# Tuning a minibinder against a Rhizobiaceae glutaredoxin domain-containing protein

The target was a glutaredoxin domain-containing protein from Rhizobiaceae.

Target sequence: MTDKFVILSRDGCEYCEAAQALLPNAVILKDETARTIVKEGGFGTFPQIFHRGKHIGGFNELLEYRPDAS

Starting minibinder sequence: SFSPRFMRDVRRLRRWMRGTHSPLKGIILDFIDSLERAGKNADKRMAMVYVLLINKHIDLMGMDASEAKRLLRAMKRYIRRN

Predicted complex (target, then binder):
Amino acid sequence: MTDKFVILSRDGCEYCEAAQALLPNAVILKDETARTIVKEGGFGTFPQIFHRGKHIGGFNELLEYRPDAS
Amino acid sequence: SFSPRFMRDVRRLRRWMRGTHSPLKGIILDFIDSLERAGKNADKRMAMVYVLLINKHIDLMGMDASEAKRLLRAMKRYIRRN
């Protein structure tokens, strides 16, 4: 079963490292594609986190995210 | 909201992807599913994510995909303009 979290990350980013530690099975993009998405997609800064094709937000939003909460 | 032509292009790319494979395919299909479910209410930023991830998918495969790339360029221009 494939873990479907995606983290747009960059080197030198403490919140990016924290998000990766919380989601060890996430797909991590640290390349030109990630940089282009953040810039051209208008997301502003790193990290940016997605789950099941939906935008969660950054690190603070991840801390509050409950995927199975009702 | 997105035009019917843009949504048809999304569906065309989904069909095209059936015969393709990369480590990103599964997550790209999740983005396509989310975008199609949102329909006219789709987030412009999420549409850009979708297009840029498919460009990466093509690069990872190393295949000739000039028709798909042409479609992606047109879709990108549409997103930026609207």

Every structure and effect on binding described here was computed, not measured.

## Helix 2 and its surroundings

The first variant, T20V, was predicted to be strongly deleterious compared with the starting design. Binder position 20 lay in a loop, where neither threonine nor valine kept a lasting contact with the target. Valine is about the same size but lacks the hydroxyl, which may have mattered to the loop's shape. The interface contacts offered no explanation.

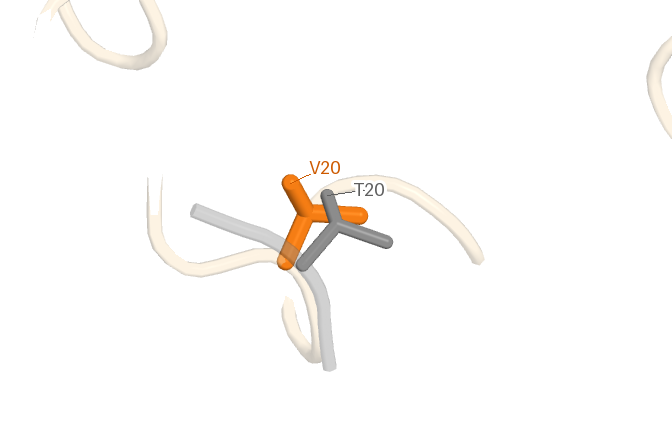
T20V, with the old side chain in gray and the new one in orange; target residues, blue in these close-ups, are too distant to appear here. In every panel, a dashed line is a polar contact in that particular model; some don't hold up in repeat predictions, and the text doesn't count them.

M46R, in the binder's helix 3, was computed to be highly unfavorable. The methionine had rested against target F50, K54 and H55, whereas the arginine variant could not be placed on the target with confidence. A plausible reading is that a positive charge was a poor substitute for a nonpolar chain beside a phenyl ring and a lysine.

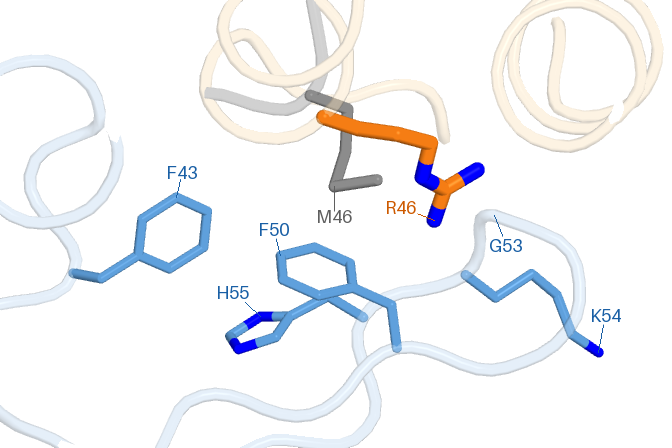
M46R with target residues F43, F50, G53, K54 and H55.

In helix 2, S34M was predicted to be very deleterious. The binder's serine had sat against target G53 and hydrogen bonded to its backbone. With methionine, no reliable binding arrangement emerged. Glycine leaves its backbone open to a close approach, and the longer methionine probably fitted badly while also giving up the hydroxyl.

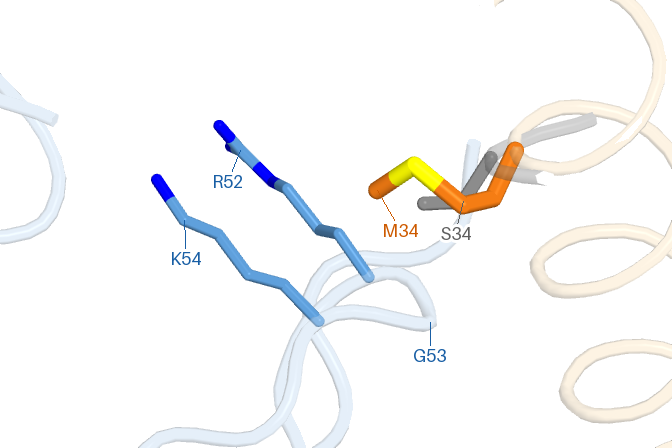
S34M beside target residues R52, G53 and K54.

One turn earlier on the same helix, F31W was computed to be strongly unfavorable. Binder F31 had lain against target F50 and G53, a ring and a bare stretch of backbone that suit a flat nonpolar side chain. The variant's position on the target was uncertain, so its contacts could not be read, but the larger indole may have been hard to accommodate.

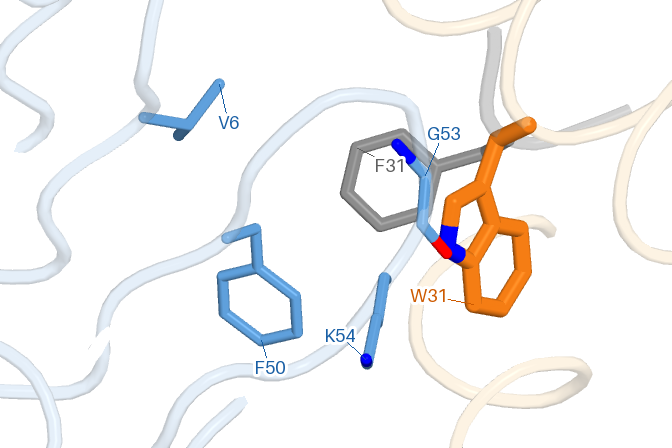
F31W with target residues V6, F50, G53 and K54.

L24M, near the start of helix 2, was predicted to be beneficial. Leucine had only grazed target V27 and L29, while methionine settled against L29. Binder K56 also gained a contact with that target leucine. The longer, unbranched methionine may have reached this nonpolar strand surface more easily. The variant became the running best, and L24M was carried forward.

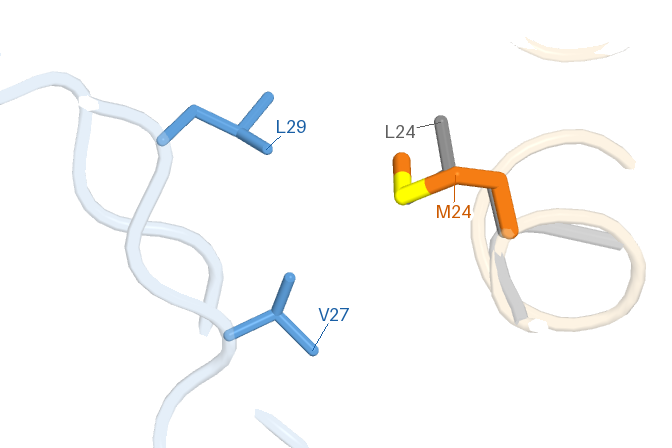
L24M next to target residues V27 and L29.

On that background, S34W was computed to be highly unfavorable. Serine's hydrogen bond to the backbone of target G53 had still been present in the running best, but with tryptophan no convincing complex was found. As with methionine, the likely problem was a bulky group where the binder's helix came close to the target's loop.

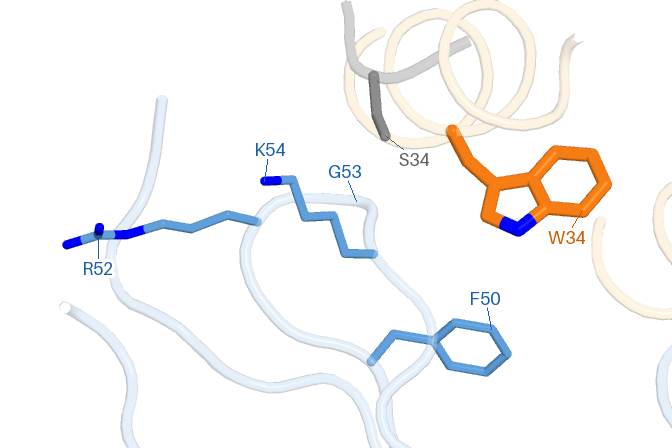
S34W, laid onto the earlier design's pose, with target residues F50, R52, G53 and K54.

## Helices 4 and 3

A74G, in the binder's helix 4, was computed to be favorable. Neither alanine nor glycine made a persistent contact with the target, yet the contacts of helix 2 changed. Binder I27 left target V6 and V27 for K4, binder D30 formed a salt bridge with that same lysine, and binder F31 reached target V6. Meanwhile, binder M24 lost its hold on target L29.

Glycine usually costs a helix some stability, so this was hardly a general recipe. Removing the methyl group may have let the helices settle differently, though the contacts did not reveal how. The running best now carried L24M/A74G.

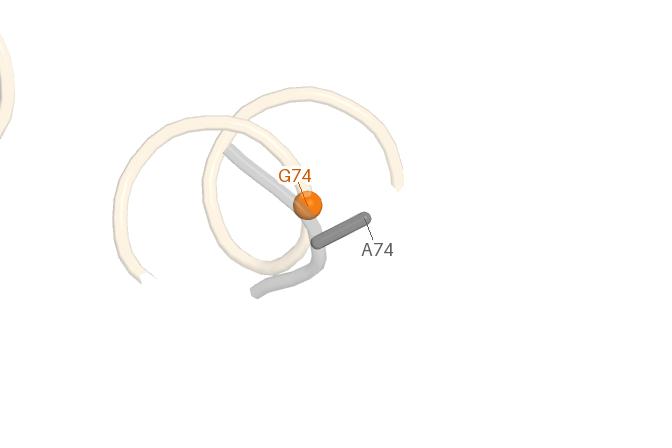
A74G, with the old binder laid onto the new pose and no target residue near enough to be drawn.

R45K, in helix 3, was predicted to be neutral. Arginine and lysine both leaned on target G41. Each offers a long chain with a positive tip, which suggested that arginine's particular hydrogen bonding geometry was not needed here. The running best kept R45.

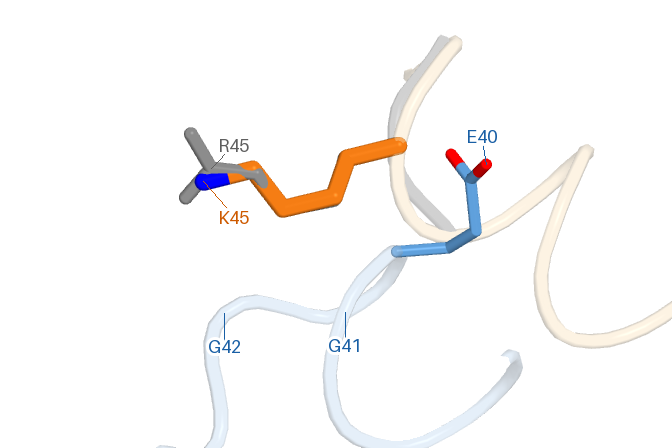
R45K near target residues E40, G41 and G42.

## Around target F50 and G53

S34E was predicted to be strongly deleterious. The glutamate touched target G53 and K54 but did not reproduce serine's hydrogen bond to the G53 backbone. Binder M24 and I27 recovered their earlier contacts with the target's strands, while binder D30 lost its salt bridge to target K4, binder M46 parted from target F43, and binder Y50 came off target F50.

An acid near target K54 might look attractive, but no salt bridge formed between them. All three replacements for S34 were larger than serine, pointing to a site that favored a small hydrogen bond donor.

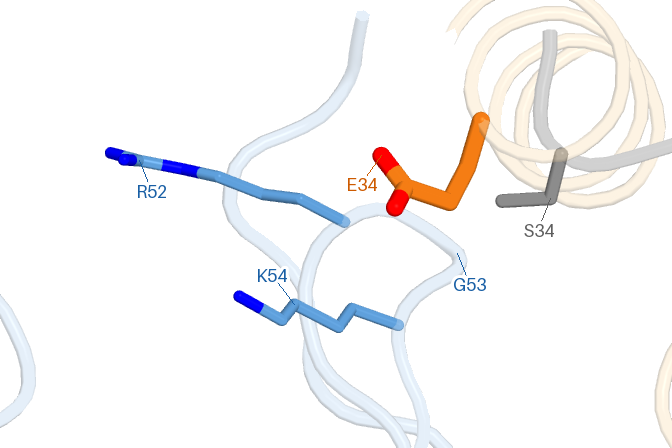
S34E with target residues R52, G53 and K54.

The helix 3 change Y50M was computed to be very unfavorable. The binder's tyrosine had done two jobs, resting against target F50 and hydrogen bonding to the backbone of target G53. Methionine did neither and found no stable partner on the target. The contacts gained with A74G also disappeared, as binder I27 and D30 left target K4 and binder F31 left target V6. Tyrosine may therefore have helped to position the neighboring helix as well.

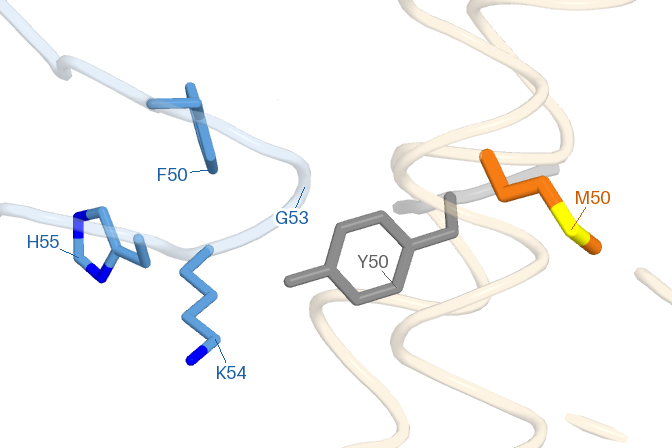
Y50M with target residues F50, G53, K54 and H55.

One turn further along, L53M was predicted to be neutral. Methionine kept leucine's contacts with target I37 and F50 and extended to target V6 and L8. However, binder Y50 lost its hydrogen bond to the backbone of target G53. The wider nonpolar contact and the missing bond may have offset each other, and the change was not kept.

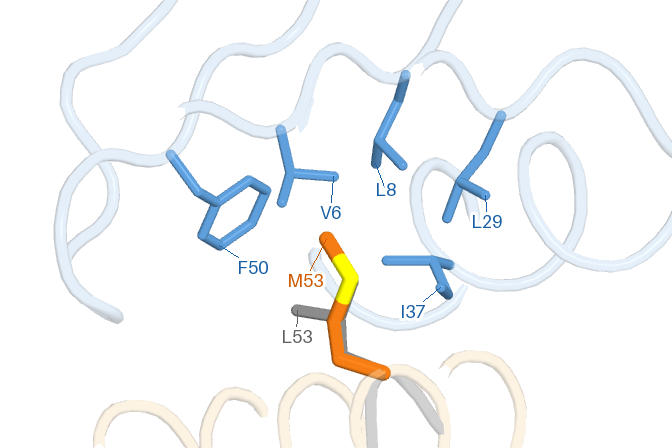
L53M among target residues V6, L8, L29, I37 and F50.

## The start of helix 2 and the target's N-terminus

For G26E, the computed effect was highly unfavorable. The binder's glycine had been just within reach of target K4, and glutamate only brushed target T2. The binder shifted on the target, breaking the salt bridge from its D30 to target K4 and separating its M46 and Y50 from target F43 and F50, respectively. New contacts, including binder I27 with target T2 and binder D30 with target M1, evidently did not compensate. Either the added bulk or another negative charge near binder D30 could have been responsible.

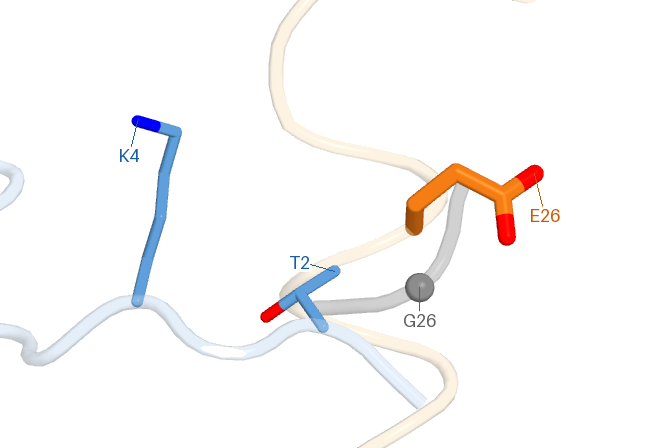
G26E beside target residues T2 and K4.

M24L, which restored the original leucine while retaining A74G, was predicted to be deleterious. In the running best, methionine only skimmed target V27, and leucine made similarly faint contact with target V27 and L29. Even so, the binder moved: its I27 returned to target V6 and V27, its D30 lost the salt bridge to target K4, and its F31 lost target V6.

Methionine was thus preferred with or without A74G, even though its contact with target L29 had faded. That contact alone could not explain the preference, and an influence on how helix 2 sat seemed more likely.

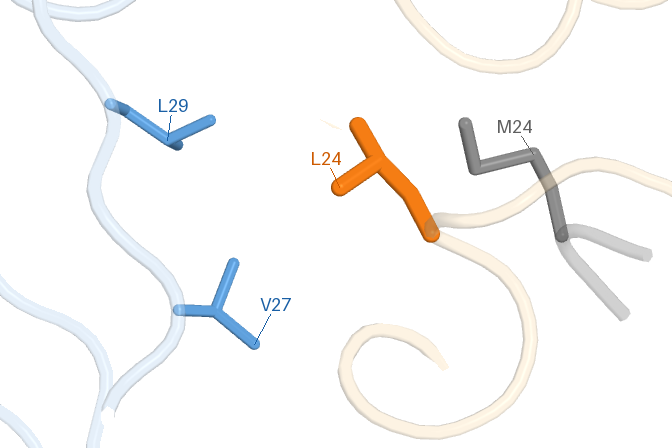
M24L, with the old binder laid onto the new pose, near target residues V27 and L29.

In the loop leading into helix 2, P23A was predicted to be neutral. Proline had no consistent contact with the target, and alanine made only a glancing one with target M1. The loop apparently did not depend on proline's rigidity, and the running best stayed as it was.

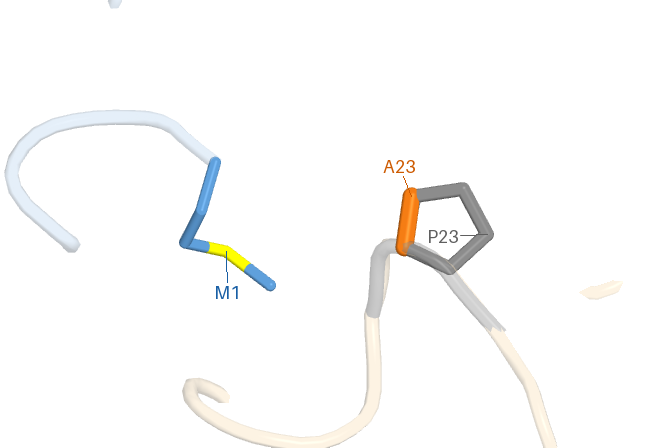
P23A with target residue M1.

## The aromatic side chains of helices 2 and 3

Y50L was computed to be strongly unfavorable. Leucine lost both of tyrosine's interactions, the contact with target F50 and the hydrogen bond to target G53, and made no lasting replacement. Binder I27 and D30 again let go of target K4, and binder F31 of target V6. Taken with Y50M, this suggested that nonpolar character alone was not enough at binder position 50.

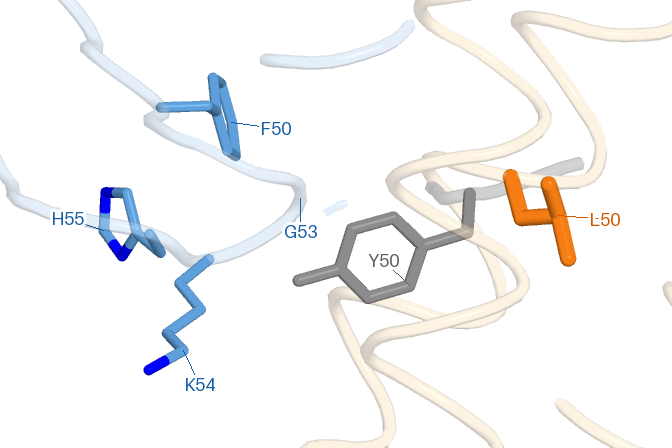
Y50L with target residues F50, G53, K54 and H55.

F31Y added a single hydroxyl and was predicted to be highly deleterious. Phenylalanine had touched target V6, F50 and G53, and tyrosine kept only the latter two. Binder Y50 gained a contact with target G53, but binder I27 and D30 both lost target K4. A hydroxyl needs room and a hydrogen bonding partner, and this largely nonpolar site may have lacked one or both.

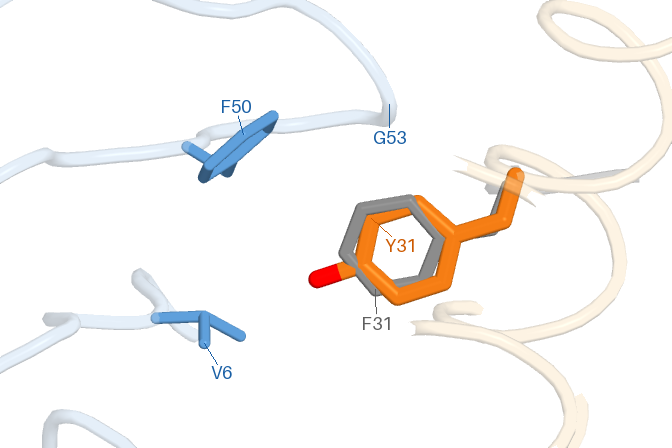
F31Y with target residues V6, F50 and G53.

A smaller side chain at the same position, F31L, was computed to be very unfavorable. Leucine reached target G53 but neither V6 nor F50, and no contacts changed elsewhere. With tryptophan, tyrosine and leucine all faring badly, the site appeared to need the size, flatness and nonpolar edge of phenylalanine together.

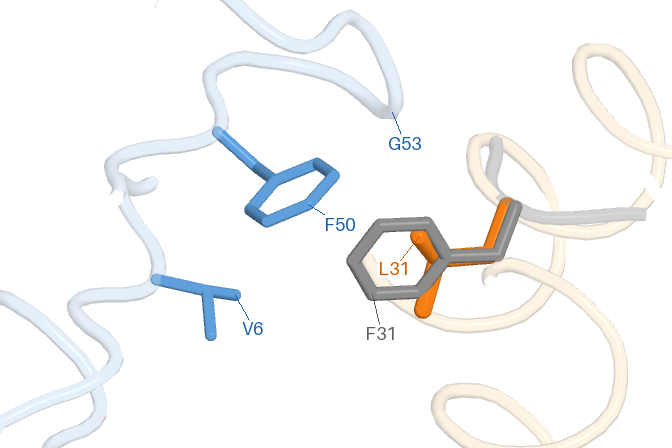
F31L with target residues V6, F50 and G53.

Y50Q was predicted to be neutral. Glutamine gave up the contact with target F50 but preserved the hydrogen bond to the backbone of target G53. Binder R45 and M46 also lost their contacts with target G41 and F43, respectively, without a clear overall cost. Since methionine and leucine could not supply this hydrogen bond and both did far worse, the bond probably mattered more than the aromatic ring. The running best retained tyrosine.

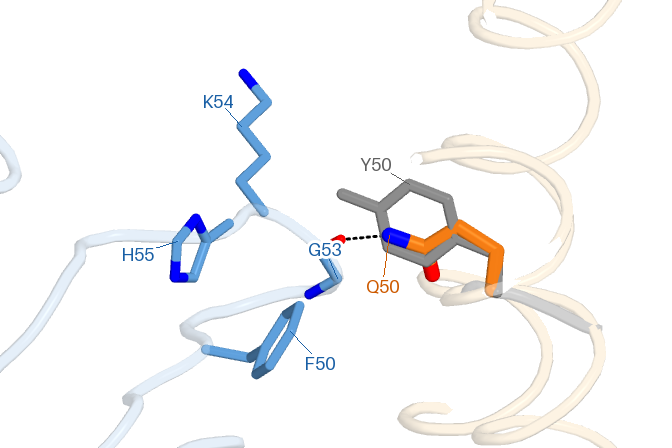
Y50Q with target residues F50, G53, K54 and H55.

## The interface as a whole

The best design overall carried L24M/A74G. Together these changes were predicted to be strongly beneficial relative to the starting design, and the interface was modelled with confidence.

Final minibinder sequence: SFSPRFMRDVRRLRRWMRGTHSPMKGIILDFIDSLERAGKNADKRMAMVYVLLINKHIDLMGMDASEAKRLLRGMKRYIRRN

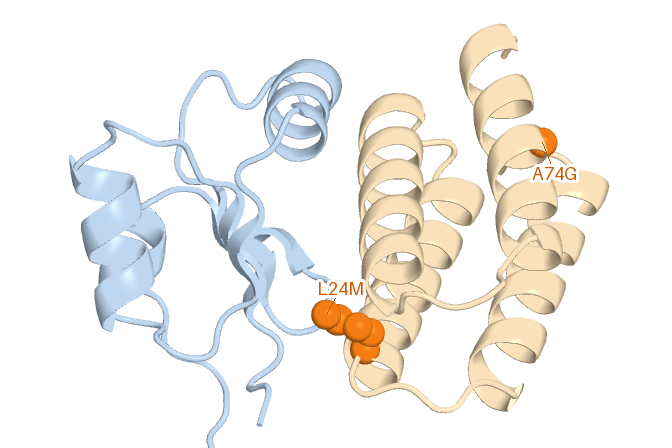
The final complex, with the target in pale blue, the binder in pale orange and the changed residues, L24M/A74G, as orange spheres.

The predictions favored a binder that covered the target's nonpolar patch of V6, I37, F43 and F50 with two helices. Binder F31, M46, V49, L52 and L53 supplied much of that cover. Position 31 tolerated none of the alternatives to phenylalanine that were tried, and position 46 did much better with methionine than arginine, while position 53 accepted leucine or methionine.

Beside that patch, the predictions favored hydrogen bonds to the backbone of target G53, from a small serine at binder position 34 and from tyrosine or glutamine at position 50. Around the rim, binder D30, K56 and R80 formed salt bridges with target K4, D31 and E40, respectively. Those three binder residues were never changed, although loss of the bridge to K4 accompanied most of the unfavorable variants made after it appeared. Binder position 45 accepted either arginine or lysine.

The changes to avoid, by these predictions, were larger side chains at binder position 34, nonpolar replacements at 50, arginine at 46, glutamate at 26 and valine at 20. Methionine at 24 and glycine at 74 were favored despite making little or no contact in the final complex, probably because they influenced how the binder presented its helices to the target.